User: What surface does this antibody Fv cover on its target, an inorganic diphosphatase from the Terrabacteria group?

Target: MENYLGKRVNVIIDRPLGSNHPKYNLIYTLNYGYIPNTISGDGKEFDCYIIGEFEPLKKYEGYVVAIIKRENDVEDKLVVCREFNKYNKDQIKSLVEFQERFFKSQVVTMIK

Starting binder: VH: QVQLQQSGAELVKPGASVKLSCKASGYTFTIYPTNWVRQRPEQGLEWIGWILPVMGQIQYNEKFKGKATLTTDTSSSTAYMQLSRLTSEDSAVYFCARIDQDDGMDYWGQGTLVTVSA VL: DIVMTQSPATLSVTPGDRVSLSCRASQSLGRFLHWYQQKSHESPRLLIKYIKARESGIPSRFSGSGSGSDFTLSINSVEPEDVGVYYCQNDLVLPLTFGAGTKLELK

The predicted pose of the binder on its target:
């Protein structure tokens, strides 16, 4: 997972900014999606949060700037934006809290 | 090891109620939705609903509103489904299943047979 | 409600055959399509999630493909243990819905 930090990726958004999750009582305060054709050790495409964008999107190209590591180990998430070093761990944690507050998770960045 | 252990078979009369249980082990019960799925004889699968303790959220298939009531006991990691006003059409195997967010139902209980007979 | 239509209803095969099971959704699902296998007298088992991602422990002979509203489960060399019913499932919106299943049986 950590080998994705710093990589440029293409993201398909399936939860646009401002949308309701169709199954959970959850409003997306950012764009959320997945990186096509990526395979974790268990075959799943990686999910990711897009930060630093303020319009709903359909797709996005950016850099992996953080990993959200959940204690249940099957649900690690990537964090993608256009700029390195713009957001620290606390800022990233705040941006993803709308969903991550329901889990026990840690933010891992390139700067430990 | 993740496991969902369901309660034993039920034989009940029309008009009665039954409460089925699904005991989870090997994972953090409160952060995964527990789904309930019906399979009538020689038929496919029907989603009844789910309960997700961490968000305090319960969702029902409209078809089963008023029929099924979902609850949990988080201290025992157990999900419950009460089926009320039973008729012969409710005779089926009832499964519980864990869902991992949007990743599908990755672990299933063994099923509980409910037979409604006059 | 999203209607999931599977075909054929029954597929009779010989071990070693390459087979394809069809699933069509009544609207686009994006990637939120999963496949399950149910053997006789057993609970369903998740085979493939997100159209093509094999679940842990699933043999490589199983593969998924498709997009939008048309999906295929392929078995590139059927084994006798693959006998059972295969269900596709909408996971895009509630209610979660399953197809009627394709029964895979030996000739």
């Amino acid at each position: 997972m950590e080998n994705y930090l710093g990589k440029r990726v293409n993201v398909i958004i399936d939860r646009p900014l401002g949308s309701n999750h169709p199954k959970y009582n959850l409003i997306y305060t950012l764009n959320y999606g997945y990186i096509p054709n990526t395979i974790s050790g268990d075959g799943k495409e990686f999910d990711c949060y897009i930060i630093g964008e303020f319009e709903p999107l359909k797709k996005y190209e950016g850099y992996v700037v953080a990993i959200i590591k959940r204690e249940n180990d099957v649900e690690d998430k990537l964090v993608v934006c256009r700029e390195f070093n713009k957001y620290n761990k606390d800022q990233i944690k705040s941006l993803v809290e709308f969903q991550e507050r329901f889990f026990k998770s840690q933010v891992v960045t390139m700067i430990k | 090891q993740v496991q969902l252990q369901q309660s034993g078979a039920e034989l009940v009369k029309p008009g009665a109620s039954v409460k089925l249980s699904c005991k989870a082990s090997g994972y953090t019960f409160t952060i995964y939705p527990t789904n309930w799925v019906r399979q009538r004889p020689e038929q496919g699968l029907e989603w009844i609903g789910w309960i997700l303790p961490v968000m305090g959220q319960i969702q029902y298939n409209e078809k089963f509103k008023g029929k099924a009531t979902l609850t949990t006991d988080t201290s025992s990691s157990t999900a419950y489904m009460q089926l009320s006003r039973l008729t012969s059409e409710d005779s089926a195997v009832y499964f519980c299943a864990r869902i991992d967010q949007d990743d599908g139902m990755d672990y299933w209980g063994q099923g509980t047979l409910v037979t409604v007979s006059a | 409600d999203i209607v999931m239509t599977q075909s054929p209803a029954t597929l009779s095969v010989t071990p070693g055959d390459r087979v394809s099971l069809s699933c069509r959704a009544s609207q686009s699902l994006g990637r939120f399509l999963h496949w399950y296998q149910q053997k006789s007298h057993e609970s369903p088992r998740l085979l493939i999630k997100y159209i093509k991602a094999r679940e842990s422990g699933i043999p490589s002979r199983f593969s998924g493909s498709g997009s939008g509203s048309d999906f295929t489960l392929s078995i590139n060399s059927v084994e006798p243990e693959d006998v059972g019913v295969y269900y596709c499932q909408n996971d895009l919106v509630l209610p979660l819905t399953f197809g009627a299943g394709t029964k895979l049986e030996l000739k």

Expert: It covers mostly loops, including His21 to Asn25 and the region around Lys44, along with strand residues Asp14, Arg15, Tyr34 and Asp47 and helical Phe102. Binder residues carry H: or L: for the heavy or light chain, numbered sequentially along each; target residues have no prefix. Nothing here has been made or measured, so all structures and binding effects are predictions. Each trial is compared with the baseline, the best design so far.

User: Does L:L92M weaken or strengthen the grip?

Expert: Neither; the predicted grip is essentially unchanged. In CDR-L3, leucine only grazes Arg15, Pro22 and Lys23, and methionine grazes the last two. The baseline stays.

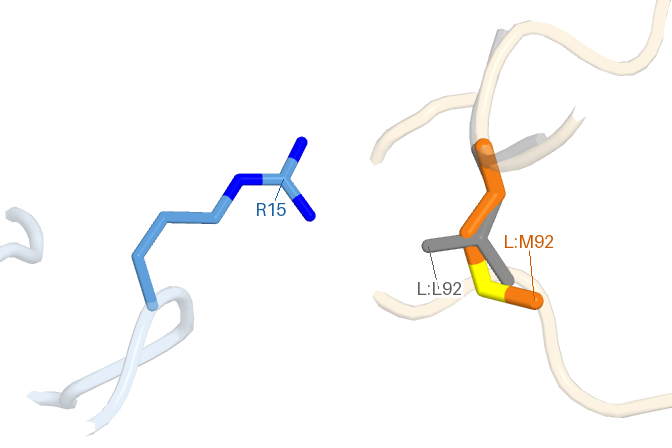
L:L92M near Arg15, with the old side chain gray, the new one orange and target residues blue. These views use one predicted model apiece and draw its polar contacts as dashes; the description keeps to bonds found in a majority of the models.

User: After H:D102L, how well does the binder bind?

Expert: Less well, by prediction. This CDR-H3 aspartate forms salt bridges with Arg15 and Lys23 and a hydrogen bond with His21. Leucine can make none of these, which is the likely cost, though the variant's placement is too uncertain to describe.

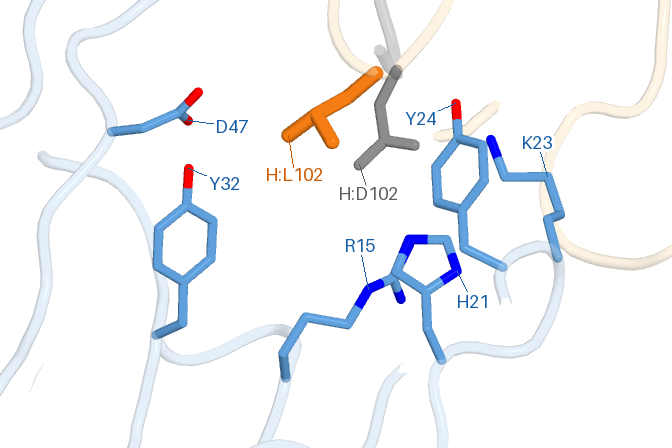
H:D102L with Arg15, His21 and Lys23.

User: Is H:L52Y a downgrade from the baseline?

Expert: No, a predicted upgrade, and it becomes the baseline. Both side chains rest against Tyr24 from CDR-H2. An aromatic ring may suit that neighbor better, but the contacts don't settle it: H:Pro33 actually leaves Tyr24, and H:Gln57 loses its bond to Asn25's backbone.

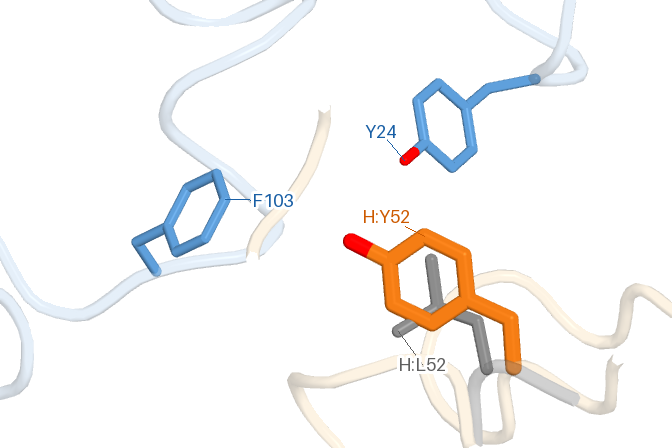
H:L52Y with Tyr24 and Phe103.

User: Does the variant combining H:I31F and L:R31Y hold on more tightly?

Expert: Seemingly not; its modelled grip loosens. In CDR-H1, phenylalanine only skims the target, as isoleucine does. In CDR-L1, arginine bridges to Asp14 and Asp47 and lies against Tyr34, whereas tyrosine finds no stable contact. I suspect those lost bridges, but this trial cannot separate the mutations.

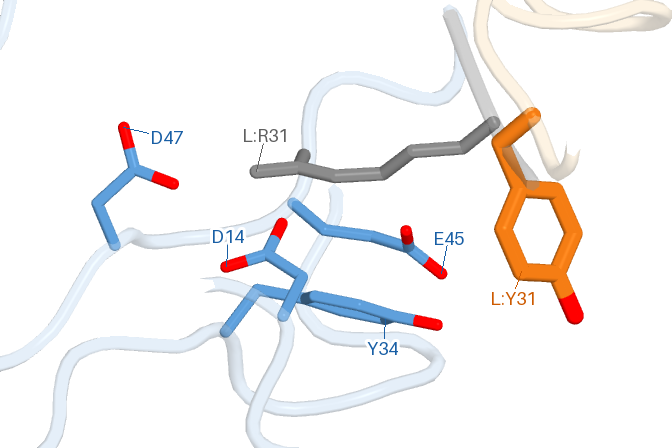
L:R31Y with Asp14, Tyr34 and Asp47.

User: Do H:D102T and L:L94N together weaken or strengthen the grip?

Expert: They are predicted to weaken it. Threonine gives up the aspartate's bonds to Arg15, His21 and Lys23, settling against Lys44 and Glu75. In CDR-L3, asparagine trades leucine's contact with Lys23 for a hydrogen bond to Pro22's backbone. Losing the charge is a plausible cause, as with H:D102L, though either mutation could contribute.

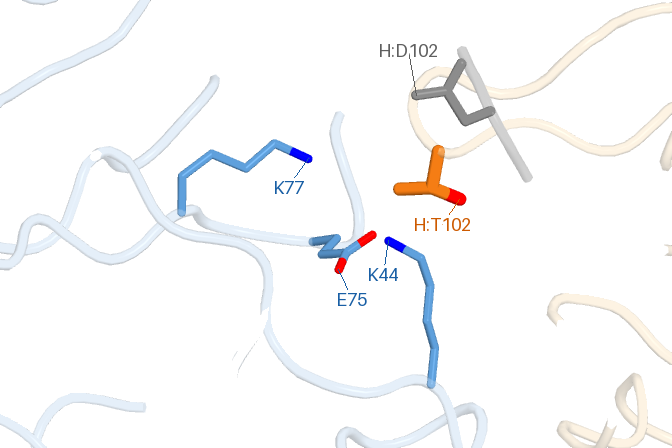
H:D102T near Lys44 and Glu75, with the old binder laid onto the new pose.

User: How well does it bind with L:R31F?

Expert: Far less well, the prediction says. Phenylalanine replaces arginine's two salt bridges and Tyr34 contact with nothing lasting, and neighboring L:Phe32 comes away from Asp14 and Arg15. An uncharged ring appears poorly suited to this acidic patch.

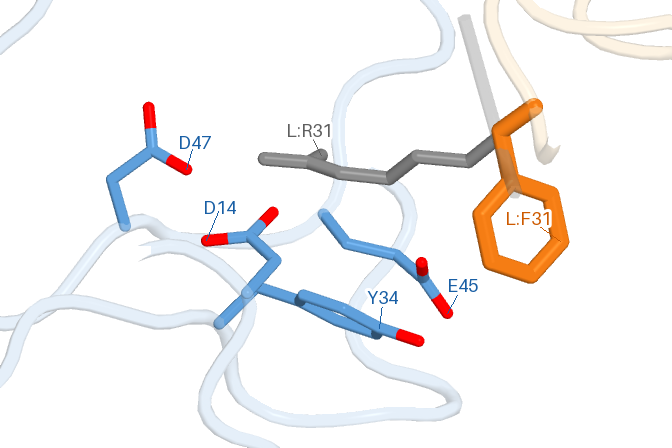
L:R31F with Asp14, Tyr34 and Asp47.

User: Should H:I31F with L:R31Q count as a downgrade?

Expert: Yes, a predicted downgrade. Phenylalanine now leans on Asn72 and Lys104, and glutamine hydrogen-bonds to Glu45's backbone. But the bridges to Asp14 and Asp47 are gone, and H:Asp102 loses Arg15 and His21. Polarity may be no substitute for charge, although glutamine's effect isn't isolated.

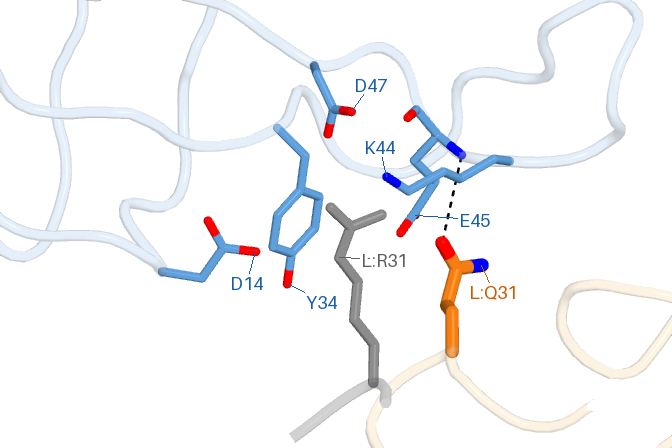
L:R31Q with Asp14, Glu45 and Asp47.

User: Does L:R31M give a tighter hold?

Expert: Seemingly not; the computed hold loosens. Methionine is long and flexible like arginine, but neutral, and it keeps no reliable contact. H:Asp102 again loses Arg15 and His21. Every replacement so far removes the positive charge, suggesting that is what Asp14 and Asp47 require.

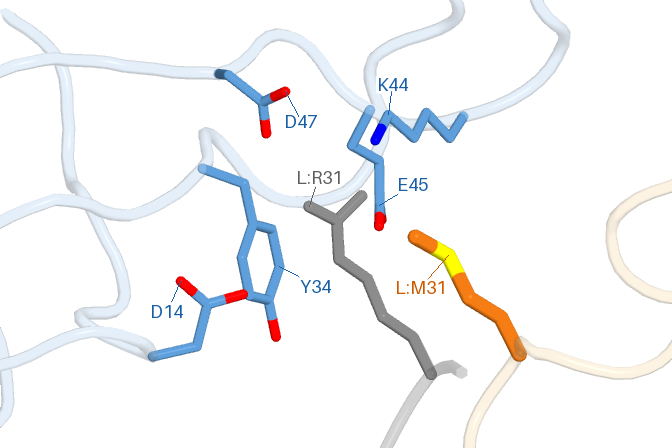
L:R31M with Asp14, Tyr34 and Asp47.

User: Does L:D91N weaken or strengthen the grip?

Expert: Neither, in the model. This CDR-L3 residue keeps its backbone hydrogen bond to Lys23, while its salt bridge to that lysine becomes a hydrogen bond. A neutral polar partner seems sufficient, perhaps because H:Asp102 also pairs with Lys23. The baseline keeps aspartate.

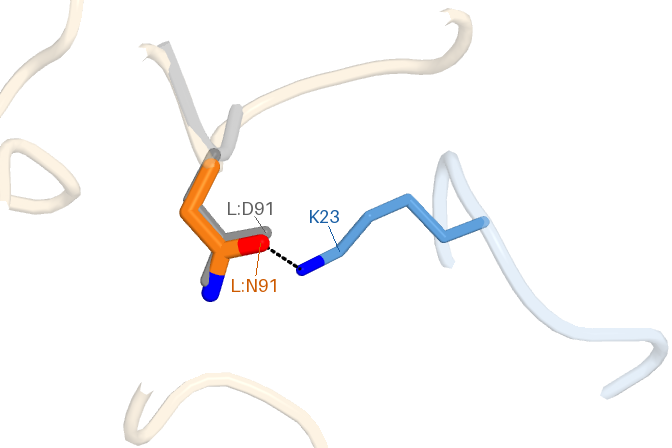
L:D91N with Lys23.

User: After H:D100F, how well does it bind?

Expert: Probably about as well as before, by prediction. The CDR-H3 aspartate sits near the like-charged Asp73; phenylalanine removes that pairing and meets Phe103. However, H:Gln101 loses its hydrogen bond to Arg70, so gains and losses may cancel.

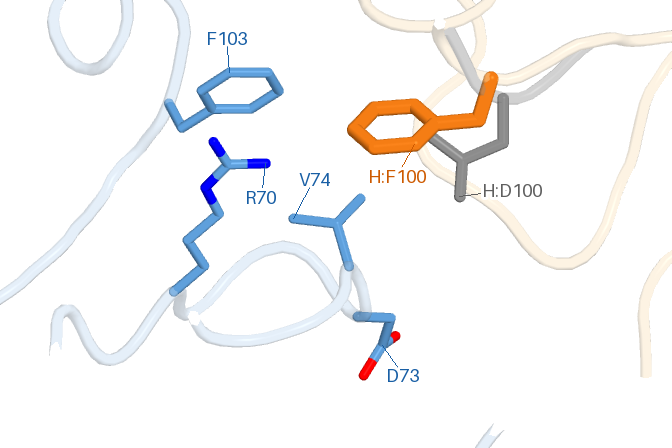
H:D100F with Arg70, Asp73 and Phe103.

User: Is L:L94T a step down?

Expert: No, it is computed as a lateral move. Threonine sits against Lys23 just as leucine does, so a smaller side chain apparently suffices.

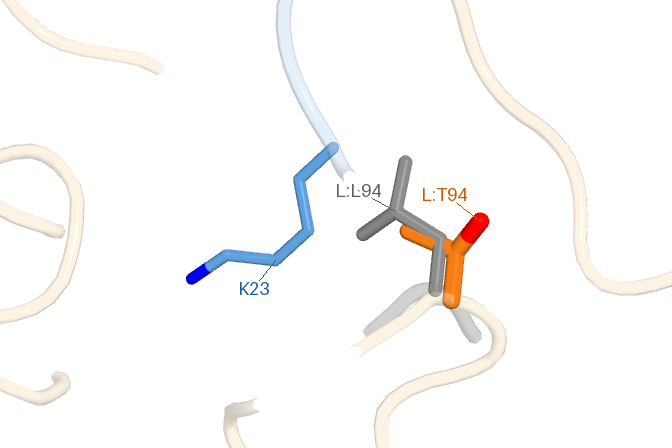
L:L94T with Lys23.

User: Does the L:R54H variant hold on more tightly?

Expert: Seemingly not; its predicted grip stays similar. At this edge of CDR-L2, arginine merely brushes Asp42, and histidine brushes Asp42 and Gly43, leaving little at stake.

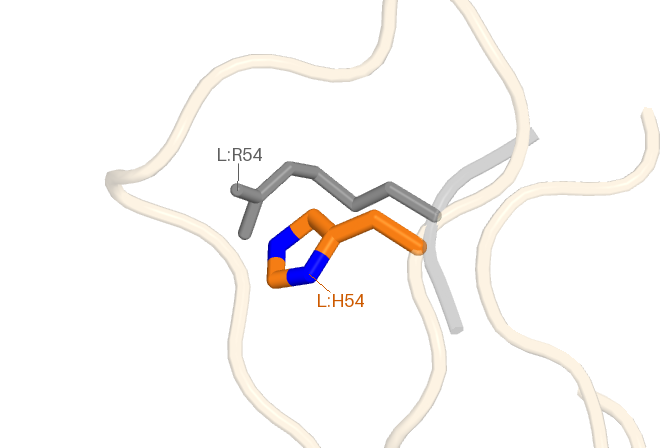
L:R54H, with no target residue close enough to be drawn.

User: Does H:W50I loosen or tighten the grip?

Expert: Neither, according to the prediction. The CDR-H2 tryptophan lies against Lys23 and Tyr24, while isoleucine hardly reaches Lys23. Other contacts rearrange, with H:Gln101 gaining hydrogen bonds to Lys23 and Gln99, which may compensate. Tryptophan stays.

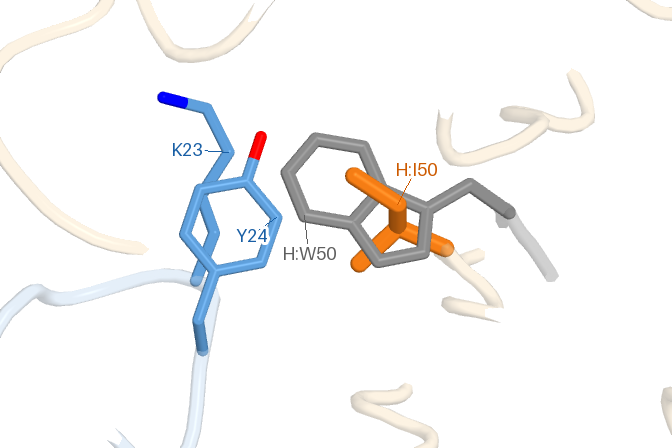
H:W50I with Lys23 and Tyr24.

User: How does binding fare after H:D103L?

Expert: It is expected to stay about the same. This CDR-H3 aspartate bridges to Lys44 but sits near the acidic Asp42 and Glu75. Leucine rests against Asp42 and Lys44, shedding attraction and repulsion together, plausibly an even trade.

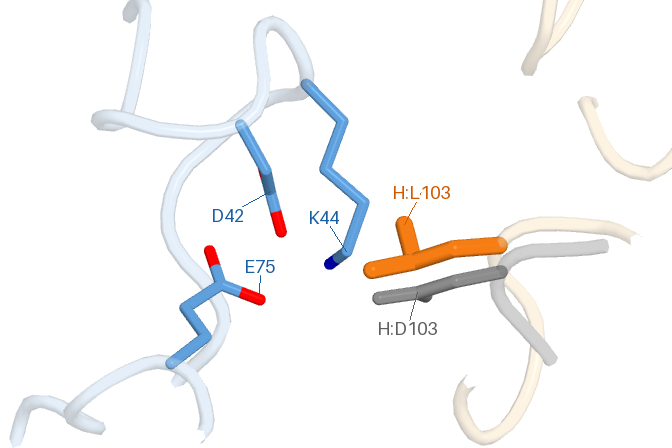
H:D103L with Asp42, Lys44 and Glu75.

User: Is H:Q101F a downgrade?

Expert: No, a predicted upgrade, and it is carried forward. This CDR-H3 position loses glutamine's hydrogen bond to Arg70 but keeps its backbone bond to Tyr24. The new ring nestles against His21, Tyr24 and Phe103, and H:Pro33 returns to Tyr24. These ring-shaped neighbors probably suit an aromatic side chain better than an amide.

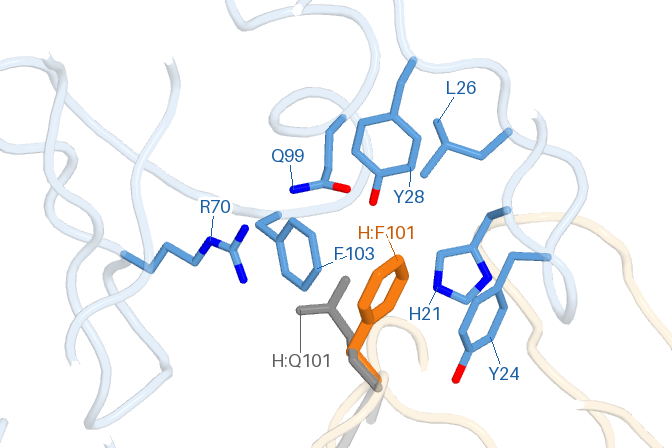
H:Q101F with His21, Tyr24, Arg70 and Phe103.

User: Do H:I99Q and L:F32Y together give a tighter hold?

Expert: Seemingly yes; the modelled grip tightens, and both join the baseline. In CDR-H3, glutamine has only glancing contact, like isoleucine before it. In CDR-L1, tyrosine preserves the ring's contacts with Asp14 and Arg15 and adds a hydrogen bond to Asp14. Its hydroxyl offers a tempting explanation, but neither mutation is tried alone.

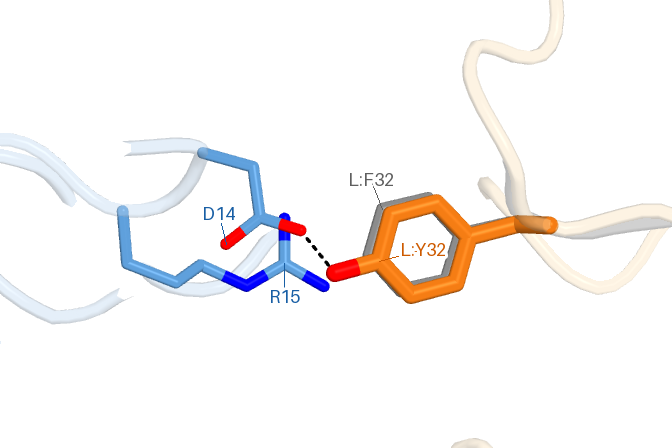
L:F32Y with Asp14 and Arg15.

User: Does L:A53F weaken or strengthen the grip?

Expert: Neither; predicted binding is essentially unchanged. From CDR-L2, alanine touches Lys44, while phenylalanine spreads across Ile39, Gly43, Lys44 and Glu45. The extra surface may be offset by lost salt bridges, from L:Lys49 to Asp42 and from L:Lys52 to Glu45. Alanine stays.

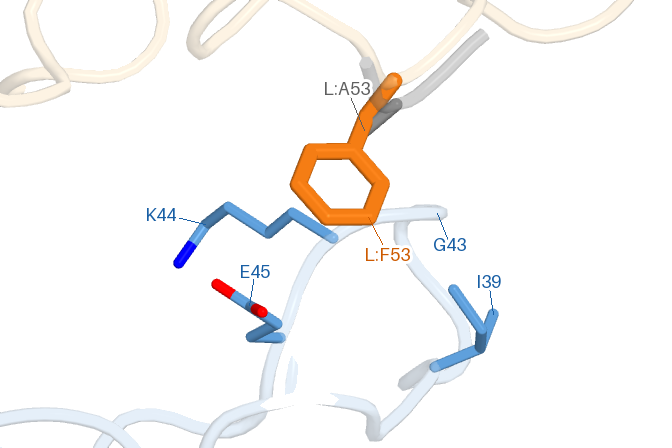
L:A53F with Ile39, Gly43, Lys44 and Glu45.

User: After L:V93S, how well does it bind?

Expert: About as well as before, in the model. Valine in CDR-L3 rests on Pro22, whereas serine only grazes Pro22 and Lys23, so that contact seems to contribute little. The baseline stands.

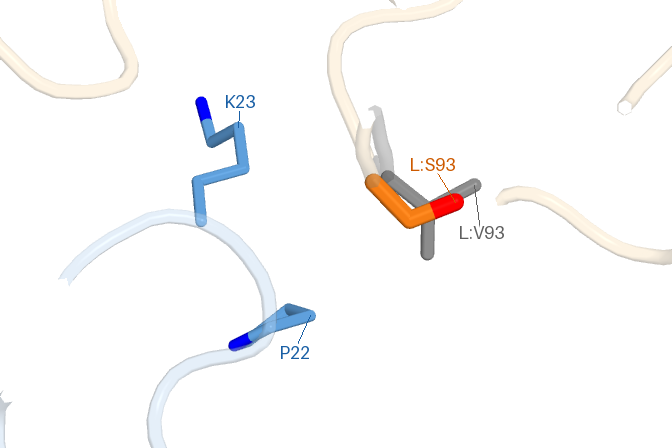
L:V93S with Pro22 and Lys23.

User: Which design is best overall, and what does this target want from a binder?

Expert: The best carries H:L52Y, H:I99Q, H:Q101F and L:F32Y. It is predicted to bind far better than the start, with moderate confidence in its interface.

Final binder: VH: QVQLQQSGAELVKPGASVKLSCKASGYTFTIYPTNWVRQRPEQGLEWIGWIYPVMGQIQYNEKFKGKATLTTDTSSSTAYMQLSRLTSEDSAVYFCARQDFDDGMDYWGQGTLVTVSA VL: DIVMTQSPATLSVTPGDRVSLSCRASQSLGRYLHWYQQKSHESPRLLIKYIKARESGIPSRFSGSGSGSDFTLSINSVEPEDVGVYYCQNDLVLPLTFGAGTKLELK

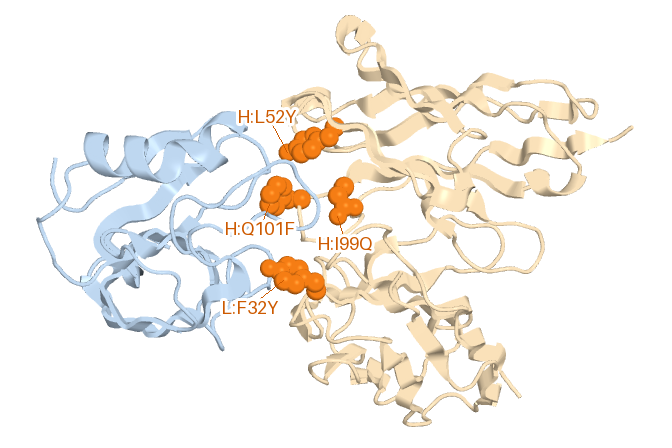
The final complex, with the target pale blue, the binder pale orange and side chains that differ from the start as orange spheres.

The predictions favor two charged anchors: L:Arg31 facing Asp14 and Asp47, and H:Asp102 facing Arg15, His21 and Lys23. They also favor aromatic rings around Tyr24, supplied by H:Tyr52 and H:Phe101. L:Tyr32 adds a hydrogen bond to Asp14, though its predicted benefit is seen only alongside H:Gln99.

There appears to be more freedom at L:91 to L:94, L:54, H:50, H:100 and H:103, and extra bulk at L:53 brings no computed gain. Above all, the predictions argue against neutral side chains at either anchor, whether aromatic, aliphatic or polar.